Shaping an antibody Fv against a Pseudomonas ArsR family regulator

A binder at this site faces exposed loops and helices where acidic side chains and glutamines lie among a few aromatic rings. It has to cover those rings while replacing the hydrogen bonds that nearby polar groups would otherwise make with water. The target is an ArsR family transcriptional regulator from Pseudomonas. All structures and binding outcomes here are computed predictions, not measurements.

Target sequence: MPLDLDEIIKALSHPVRRDILHWLKDPAVEFPDQYHSTEHGVCAGQIDQRCGLSQSTVSAHLATLQRAGLVSSQKIGQWHFFQRNEATIQAFLTQMSEEL

Starting Fv: VH: EVKLHQSGAELVNPGASVKISCKAPGYDITRSAMEWVKQRPGHGLEWIGEIAAGNGVTNYNEKFKDKATFTADTSSNTAYMQLSSLTSDDSAVYYCAKGGMRYWGQGTTVTVSS VL: DIELTQSPSSMYASLGERVTITCKASQDISDFLNWFQQKPGKSPKTLIYHAKKLKDGVPSRFSGSGSGQDYSLIISSLEFEDMGIYYCLQAYNFPLTFGGGTKLELK

Modelled complex:
Amino acid sequence: MPLDLDEIIKALSHPVRRDILHWLKDPAVEFPDQYHSTEHGVCAGQIDQRCGLSQSTVSAHLATLQRAGLVSSQKIGQWHFFQRNEATIQAFLTQMSEEL
Amino acid sequence: EVKLHQSGAELVNPGASVKISCKAPGYDITRSAMEWVKQRPGHGLEWIGEIAAGNGVTNYNEKFKDKATFTADTSSNTAYMQLSSLTSDDSAVYYCAKGGMRYWGQGTTVTVSS
Amino acid sequence: DIELTQSPSSMYASLGERVTITCKASQDISDFLNWFQQKPGKSPKTLIYHAKKLKDGVPSRFSGSGSGQDYSLIISSLEFEDMGIYYCLQAYNFPLTFGGGTKLELK
Repeated sequence: MPLDLDEIIKALSHPVRRDILHWLKDPAVEFPDQYHSTEHGVCAGQIDQRCGLSQSTVSAHLATLQRAGLVSSQKIGQWHFFQRNEATIQAFLTQMSEEL
Repeated sequence: EVKLHQSGAELVNPGASVKISCKAPGYDITRSAMEWVKQRPGHGLEWIGEIAAGNGVTNYNEKFKDKATFTADTSSNTAYMQLSSLTSDDSAVYYCAKGGMRYWGQGTTVTVSS
Repeated sequence: DIELTQSPSSMYASLGERVTITCKASQDISDFLNWFQQKPGKSPKTLIYHAKKLKDGVPSRFSGSGSGQDYSLIISSLEFEDMGIYYCLQAYNFPLTFGGGTKLELK
């Protein structure tokens, strides 16, 4: 699918969203106290707590990242797990490398 | 190994309140939720709820929502559980736990008597 | 609330024996099940998380199995230090709930 470059660039323009993407690179290292296994990603509550921001503020950041295709989420039971979309991130980096 | 240190045993009258502390020296309490667990003989282990000290979010077991209140003080690295309107059913050992229950406090015995 | 039924409620076993303790959930909990050991006068200690993952520092004679609603804790060769009460816990939905426990005693 074609990338929405403007959406991705906008999503990356906020330091909190860049931090979230960075932490999601190695969930077991960055969220070692997560209750559940990190094989499905990181629970929204762990991200909220690490950011030290309100649930609604972090939820808006995660929605922005998801809308840009940079993260995906999966609900298992009560829990929402977030992972990086590595295909989208790699495609974006390749396209920027070619155009810039 | 993280060690959680809880406040000491309490002997209290019916209708009173108690506040149990749980301190985590050398472990930033904002890294995971603090879980609270009740243990009575014949009733096993019951999850009371949790507090995420990093942003103050709480989740209570509905059974305990009118009994327990969670707070945290990040400057002293301490979490608290207050139990109100105590009855004999509240006599139990209470534990705090963190890191997905990988680290447990030593337990606080609460005894409600007349 | 998700109910966890442990079996047996108590048992006796000999040193070196293989021990199996079961935990049945009232619904599918997608491997969001943990196992704990509690010795008299002590706090619970985590053995297994996510149904099958051994916590660091727990002896390899402990293992977890199962999926869906049916889970087991297995001790391949019982040691004296394994006496105590074993609990399962589900973390699939709030409220988190524990099984009723299994008391393991030396024969």

Numbering runs sequentially along each chain. Binder residues are marked heavy or light, and all others belong to the target. Each design mutates the template, meaning the best design so far.

Design 1 combines heavy Y27F, heavy S32F, light F32H and light Y92K. Both heavy residues contact target D33, light F32 rests against H36, I76, W79 and F81, and light Y92 against I76 and G77. In the model, this variant seems to bind far less strongly than the template. No reliable pose emerges. Replacing two light-chain rings with more polar groups may be costly on this largely hydrophobic patch, but no mutation is tested alone.

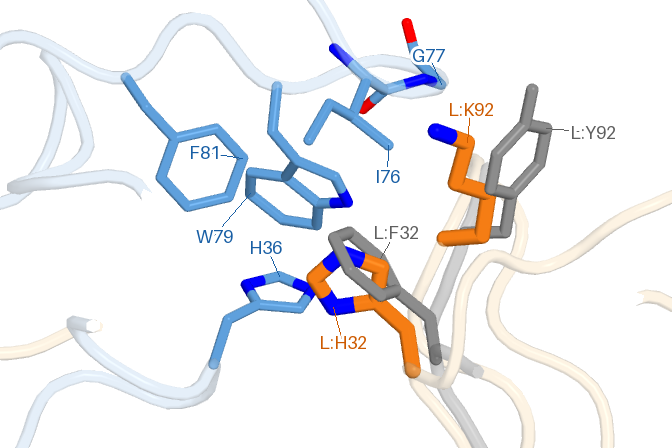
Light F32H and Y92K overlaid on the template's pose near target H36, I76, W79 and F81, with old side chains gray, new ones orange and target residues blue. Only one of the repeated predictions is pictured each time, with dashes for its possible hydrogen bonds; some don't hold up in repeat predictions, and the text doesn't count them.

Design 2 makes heavy R31A and light F94A, where the arginine forms a salt bridge with target D33 and the phenylalanine lies against W79. The binder bearing them is predicted to engage the target far less tightly. Its placement is uncertain, though alanine can presumably replace neither the charge nor the ring's surface.

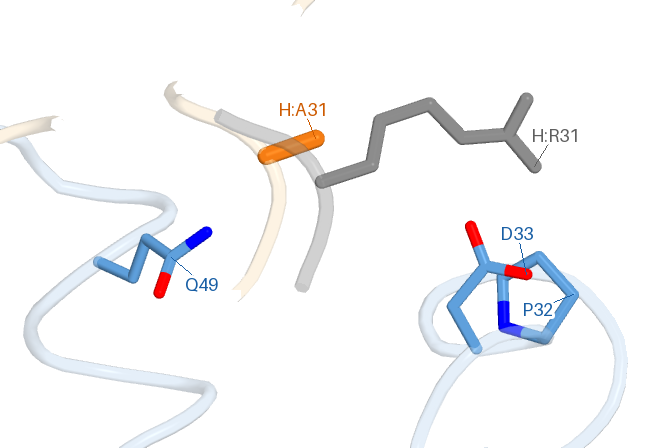
Heavy R31A overlaid on the template's pose near target P32, D33 and Q49.

Design 3 brings heavy R31Q, G54Y, V57R and R102L. Besides the heavy R31 salt bridge, heavy V57 contacts target Q55, while heavy G54 grazes Q49 and heavy R102 grazes the D33 loop. The predicted effect is reduced engagement. Without a dependable pose, lost charge near D33 and crowding near Q49 remain guesses.

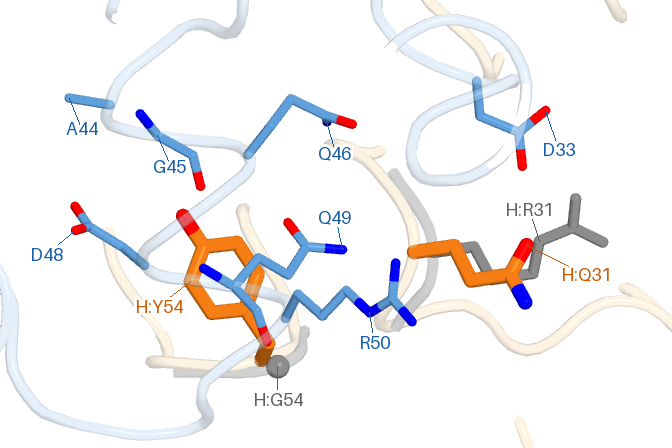
Heavy R31Q and G54Y overlaid on the template's pose near target D33, Q46 and Q49.

Design 4 has one mutation, heavy A33F, at an alanine that only brushes target Q49. This form is predicted to grip the target more tightly. The ring settles against G45, and the backbone hydrogen bond to Q49 from heavy T30 gives way to bonds from heavy A53 and G54. The phenylalanine probably fills spare room and helps seat CDR-H2. This becomes the template.

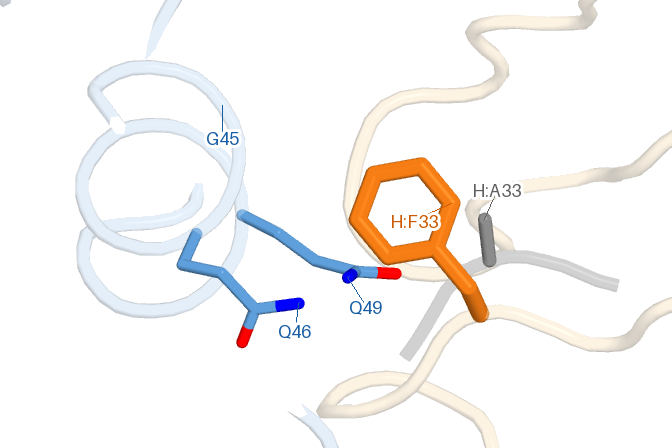
Heavy A33F beside target G45, Q46 and Q49.

Design 5 pairs heavy T30N with light A91M. The threonine now barely reaches target Q49, while the alanine contacts Y35 and bonds through its backbone to H36 and W79. The variant's predicted binding outperforms the template's. The asparagine stays marginal and the methionine keeps the alanine's contacts, while light N34 and Y49 close on Y35 as heavy M101 leaves it. Repacking around that ring may explain the gain. Both mutations carry forward.

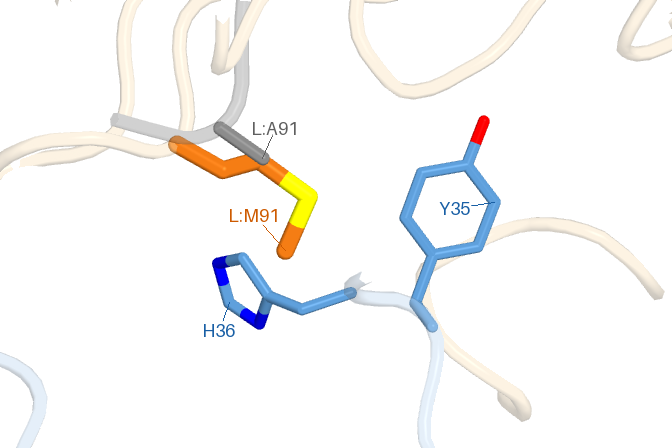
Light A91M beside target Y35 and H36.

Design 6 tries light H50K and F94H, whose original side chains lie against target S37 and against Q78 and W79, respectively. The modelled variant appears to bind far less strongly than the template. No trustworthy pose shows why, though histidine may be too polar a cover for W79.

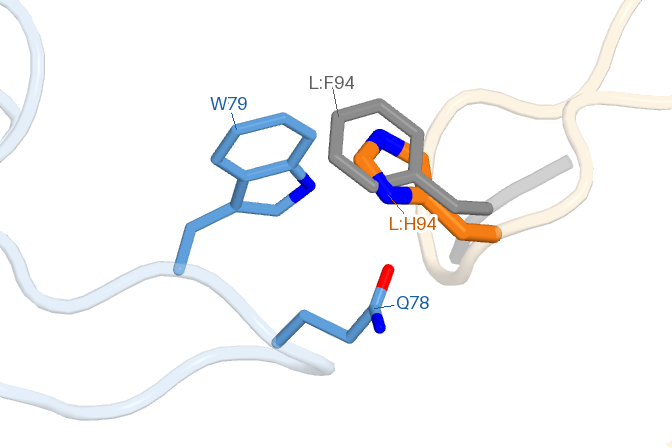
Light F94H beside target Q78 and W79.

Design 7 combines heavy I29Y, R31K and M34F with light F94L. Heavy I29 grazes target Q49, heavy R31 now presses against the like-charged R50, heavy M34 has no lasting contact, and light F94 covers Q78 and W79. This binder is predicted to engage far more tightly. The lysine remains near R50 but forms a salt bridge with E30, contacts P32 and bonds to the V29 backbone. Heavy Y29 and light L94 add backbone hydrogen bonds to Q49 and Q78, respectively, while heavy F34 makes no steady contact. Heavy F33 shifts from G45 to D33. Better charge pairing plausibly helps, but the credit is shared, and all four enter the template.

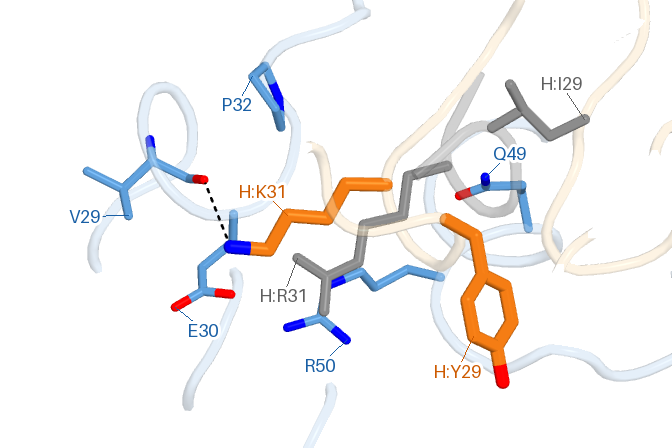
Heavy R31K and I29Y near target V29, E30, P32, Q49 and R50.

Design 8 makes heavy K31R and light M91A, at the residues that pair with target E30 and lie against Y35. The computed effect on engagement is a large reduction, and the pose becomes unreliable. Since arginine keeps the charge, side-chain shape may matter here, although the lost methionine confounds the comparison.

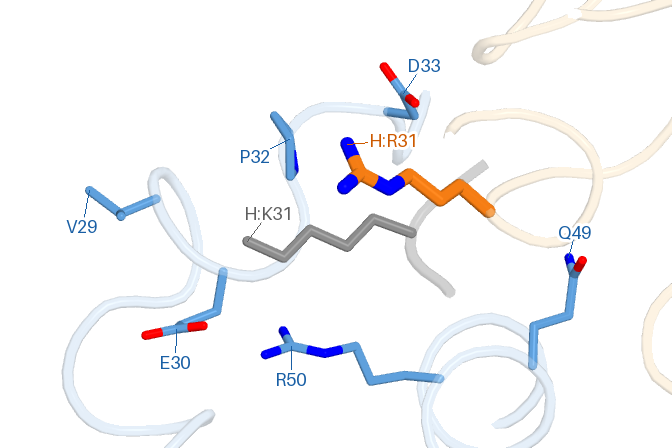
Heavy K31R near target E30, P32 and R50.

Design 9 introduces heavy N55Y and light L96M. The asparagine contacts target Q49 and G52 and bonds to the L53 backbone, and the leucine touches Y35. This form is expected to grip far less tightly. The model cannot place it with confidence, but tyrosine may be too bulky for the asparagine's spot.

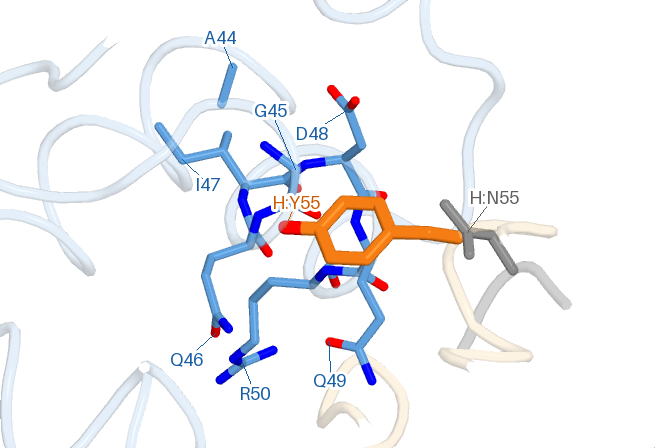
Heavy N55Y overlaid on the template's pose near target G45, D48 and Q49.

Design 10 joins heavy N30S to light M91A. The asparagine's backbone bonds to target Q49, and the methionine rests on Y35. Predicted binding underperforms the template's. Serine loses that bond, and heavy N55 lets go of G52 and L53, while alanine keeps the methionine's contacts. The loss may therefore arise around Q49, though both designs that revert light M91 fare worse.

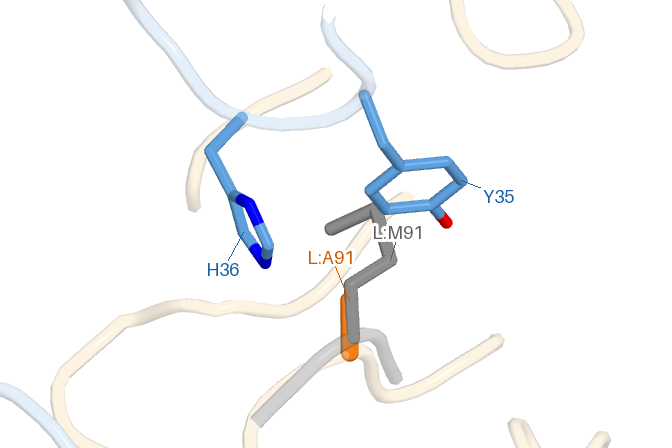
Light M91A beside target Y35 and H36.

Design 11 makes heavy Y27F and E35D. The tyrosine hydrogen-bonds to target D33, and the glutamate lies against Y35. In the prediction, the variant seems to bind more strongly than the template. Heavy F27 leaves D33, but the aspartate gains a hydrogen bond to Y35, and heavy E50 and M101 gather against that ring. The shorter acid probably fits better, offsetting lost bonds from heavy Y29 and K31. Both mutations are kept.

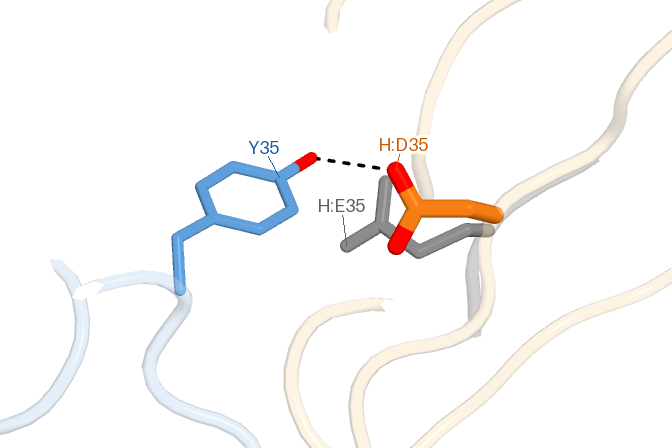
Heavy E35D beside target Y35.

Design 12 tests heavy S32I and G100Y, whose original residues bond through their backbones to target Q49 and D33, respectively. The binder bearing them is predicted to engage far less tightly. Isoleucine keeps its bond, and tyrosine reaches D33, Q34, Y35, Q46 and W79. However, the glycine's backbone bond disappears, and heavy F33 loses D33 and Q46. The new ring probably displaces contacts worth more than its own.

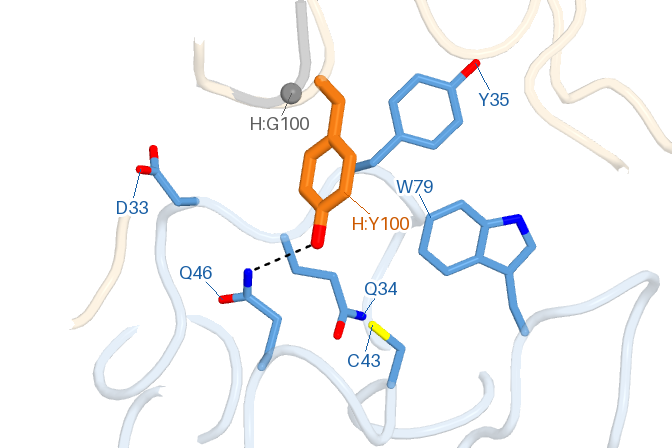
Heavy G100Y near target D33, Y35, Q46 and W79, with the earlier binder overlaid on the new pose.

Design 13 makes heavy N30L and S32H, both at residues whose backbones bond to target Q49. The modelled effect is weaker engagement. Both bonds survive, leucine adds contact with R50, and heavy K31 regains the V29 backbone, so the contacts do not explain the decline.

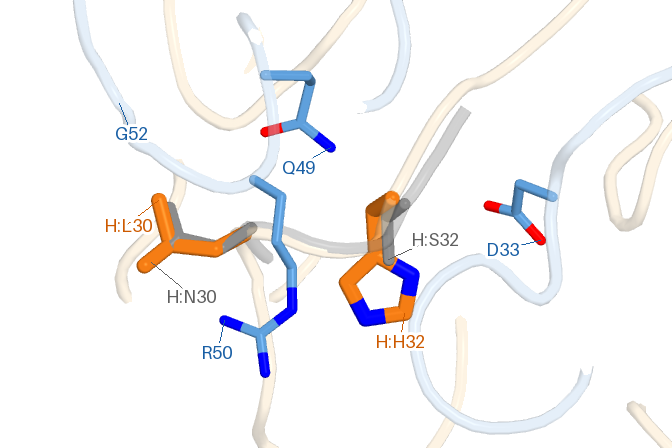
Heavy N30L and S32H near target D33, Q49 and R50.

Design 14 pairs heavy E50F with light L94H. The glutamate hydrogen-bonds to target Y35, and the leucine covers Q78 and W79. This form is predicted to grip less tightly. Histidine keeps those contacts and adds a bond to Q78, but phenylalanine scarcely reaches Y35. Losing a polar partner for that tyrosine is a likely cost.

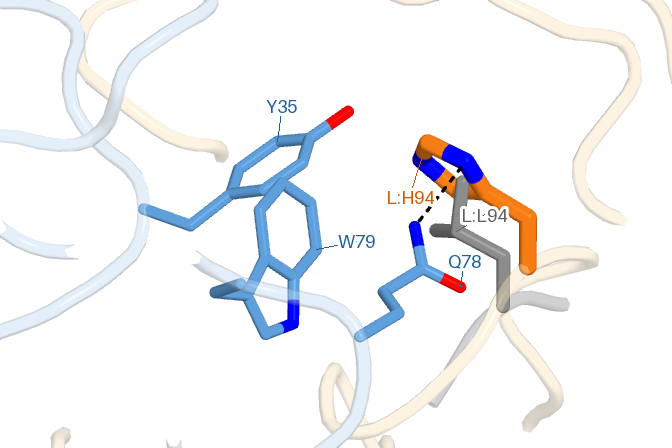
Light L94H near target Y35, Q78 and W79.

Design 15 makes heavy D35W and light L96F, both at residues touching target Y35, with the aspartate also hydrogen-bonding to it. The variant's computed binding falls short of the template's. Both rings contact Y35, and the phenylalanine reaches W79, but the hydrogen bond is gone. Heavy G99 and G100 also release D33, and heavy M101 leaves Y35, suggesting that the bulk pushes CDR-H3 aside.

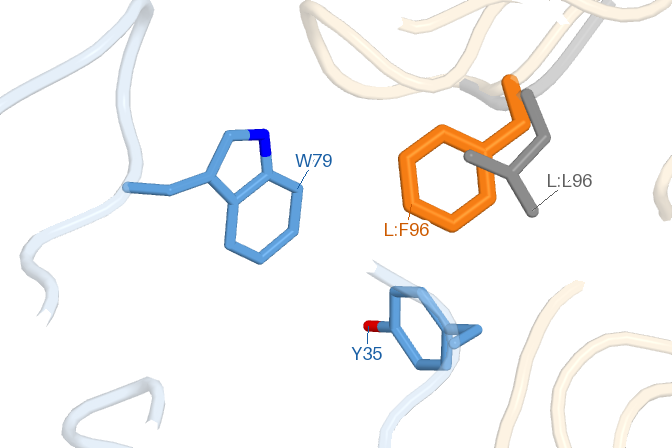
Light L96F beside target Y35 and W79.

The best overall is design 11, predicted to bind far better than the start. It carries heavy Y27F, I29Y, T30N, R31K, A33F, M34F and E35D, with light A91M and F94L.

Final Fv: VH: EVKLHQSGAELVNPGASVKISCKAPGFDYNKSFFDWVKQRPGHGLEWIGEIAAGNGVTNYNEKFKDKATFTADTSSNTAYMQLSSLTSDDSAVYYCAKGGMRYWGQGTTVTVSS VL: DIELTQSPSSMYASLGERVTITCKASQDISDFLNWFQQKPGKSPKTLIYHAKKLKDGVPSRFSGSGSGQDYSLIISSLEFEDMGIYYCLQMYNLPLTFGGGTKLELK

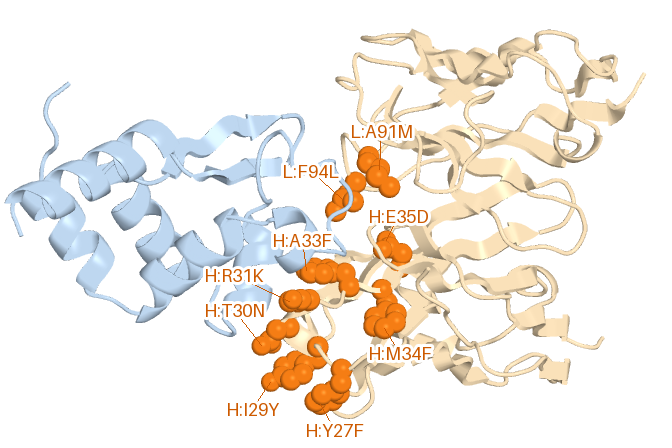
The final complex, with the target pale blue, the binder pale orange and side chains that differ from the start as orange spheres.

The predictions favor surrounding target Y35 with acidic hydrogen-bond partners, heavy D35 and E50, and nonpolar side chains, heavy M101 and light M91 and L96. Around I76 and W79 they favor hydrophobic cover from light F32, Y92 and L94. Charges are paired, heavy K31 with E30, heavy K98 with D33 and light K53 with E39. Backbone hydrogen bonds hold Q49 through CDR-H1 and CDR-H2, and D33 through heavy F33 and the CDR-H3 glycines.

A ring is favored at heavy 33, the one mutation tested alone. Other preferences rest on combined changes, which argue against rings replacing the acids beside Y35, bulk at heavy 32, 54, 55 or 100, histidine or alanine at light 94, and giving up heavy N30, heavy K31 or light M91.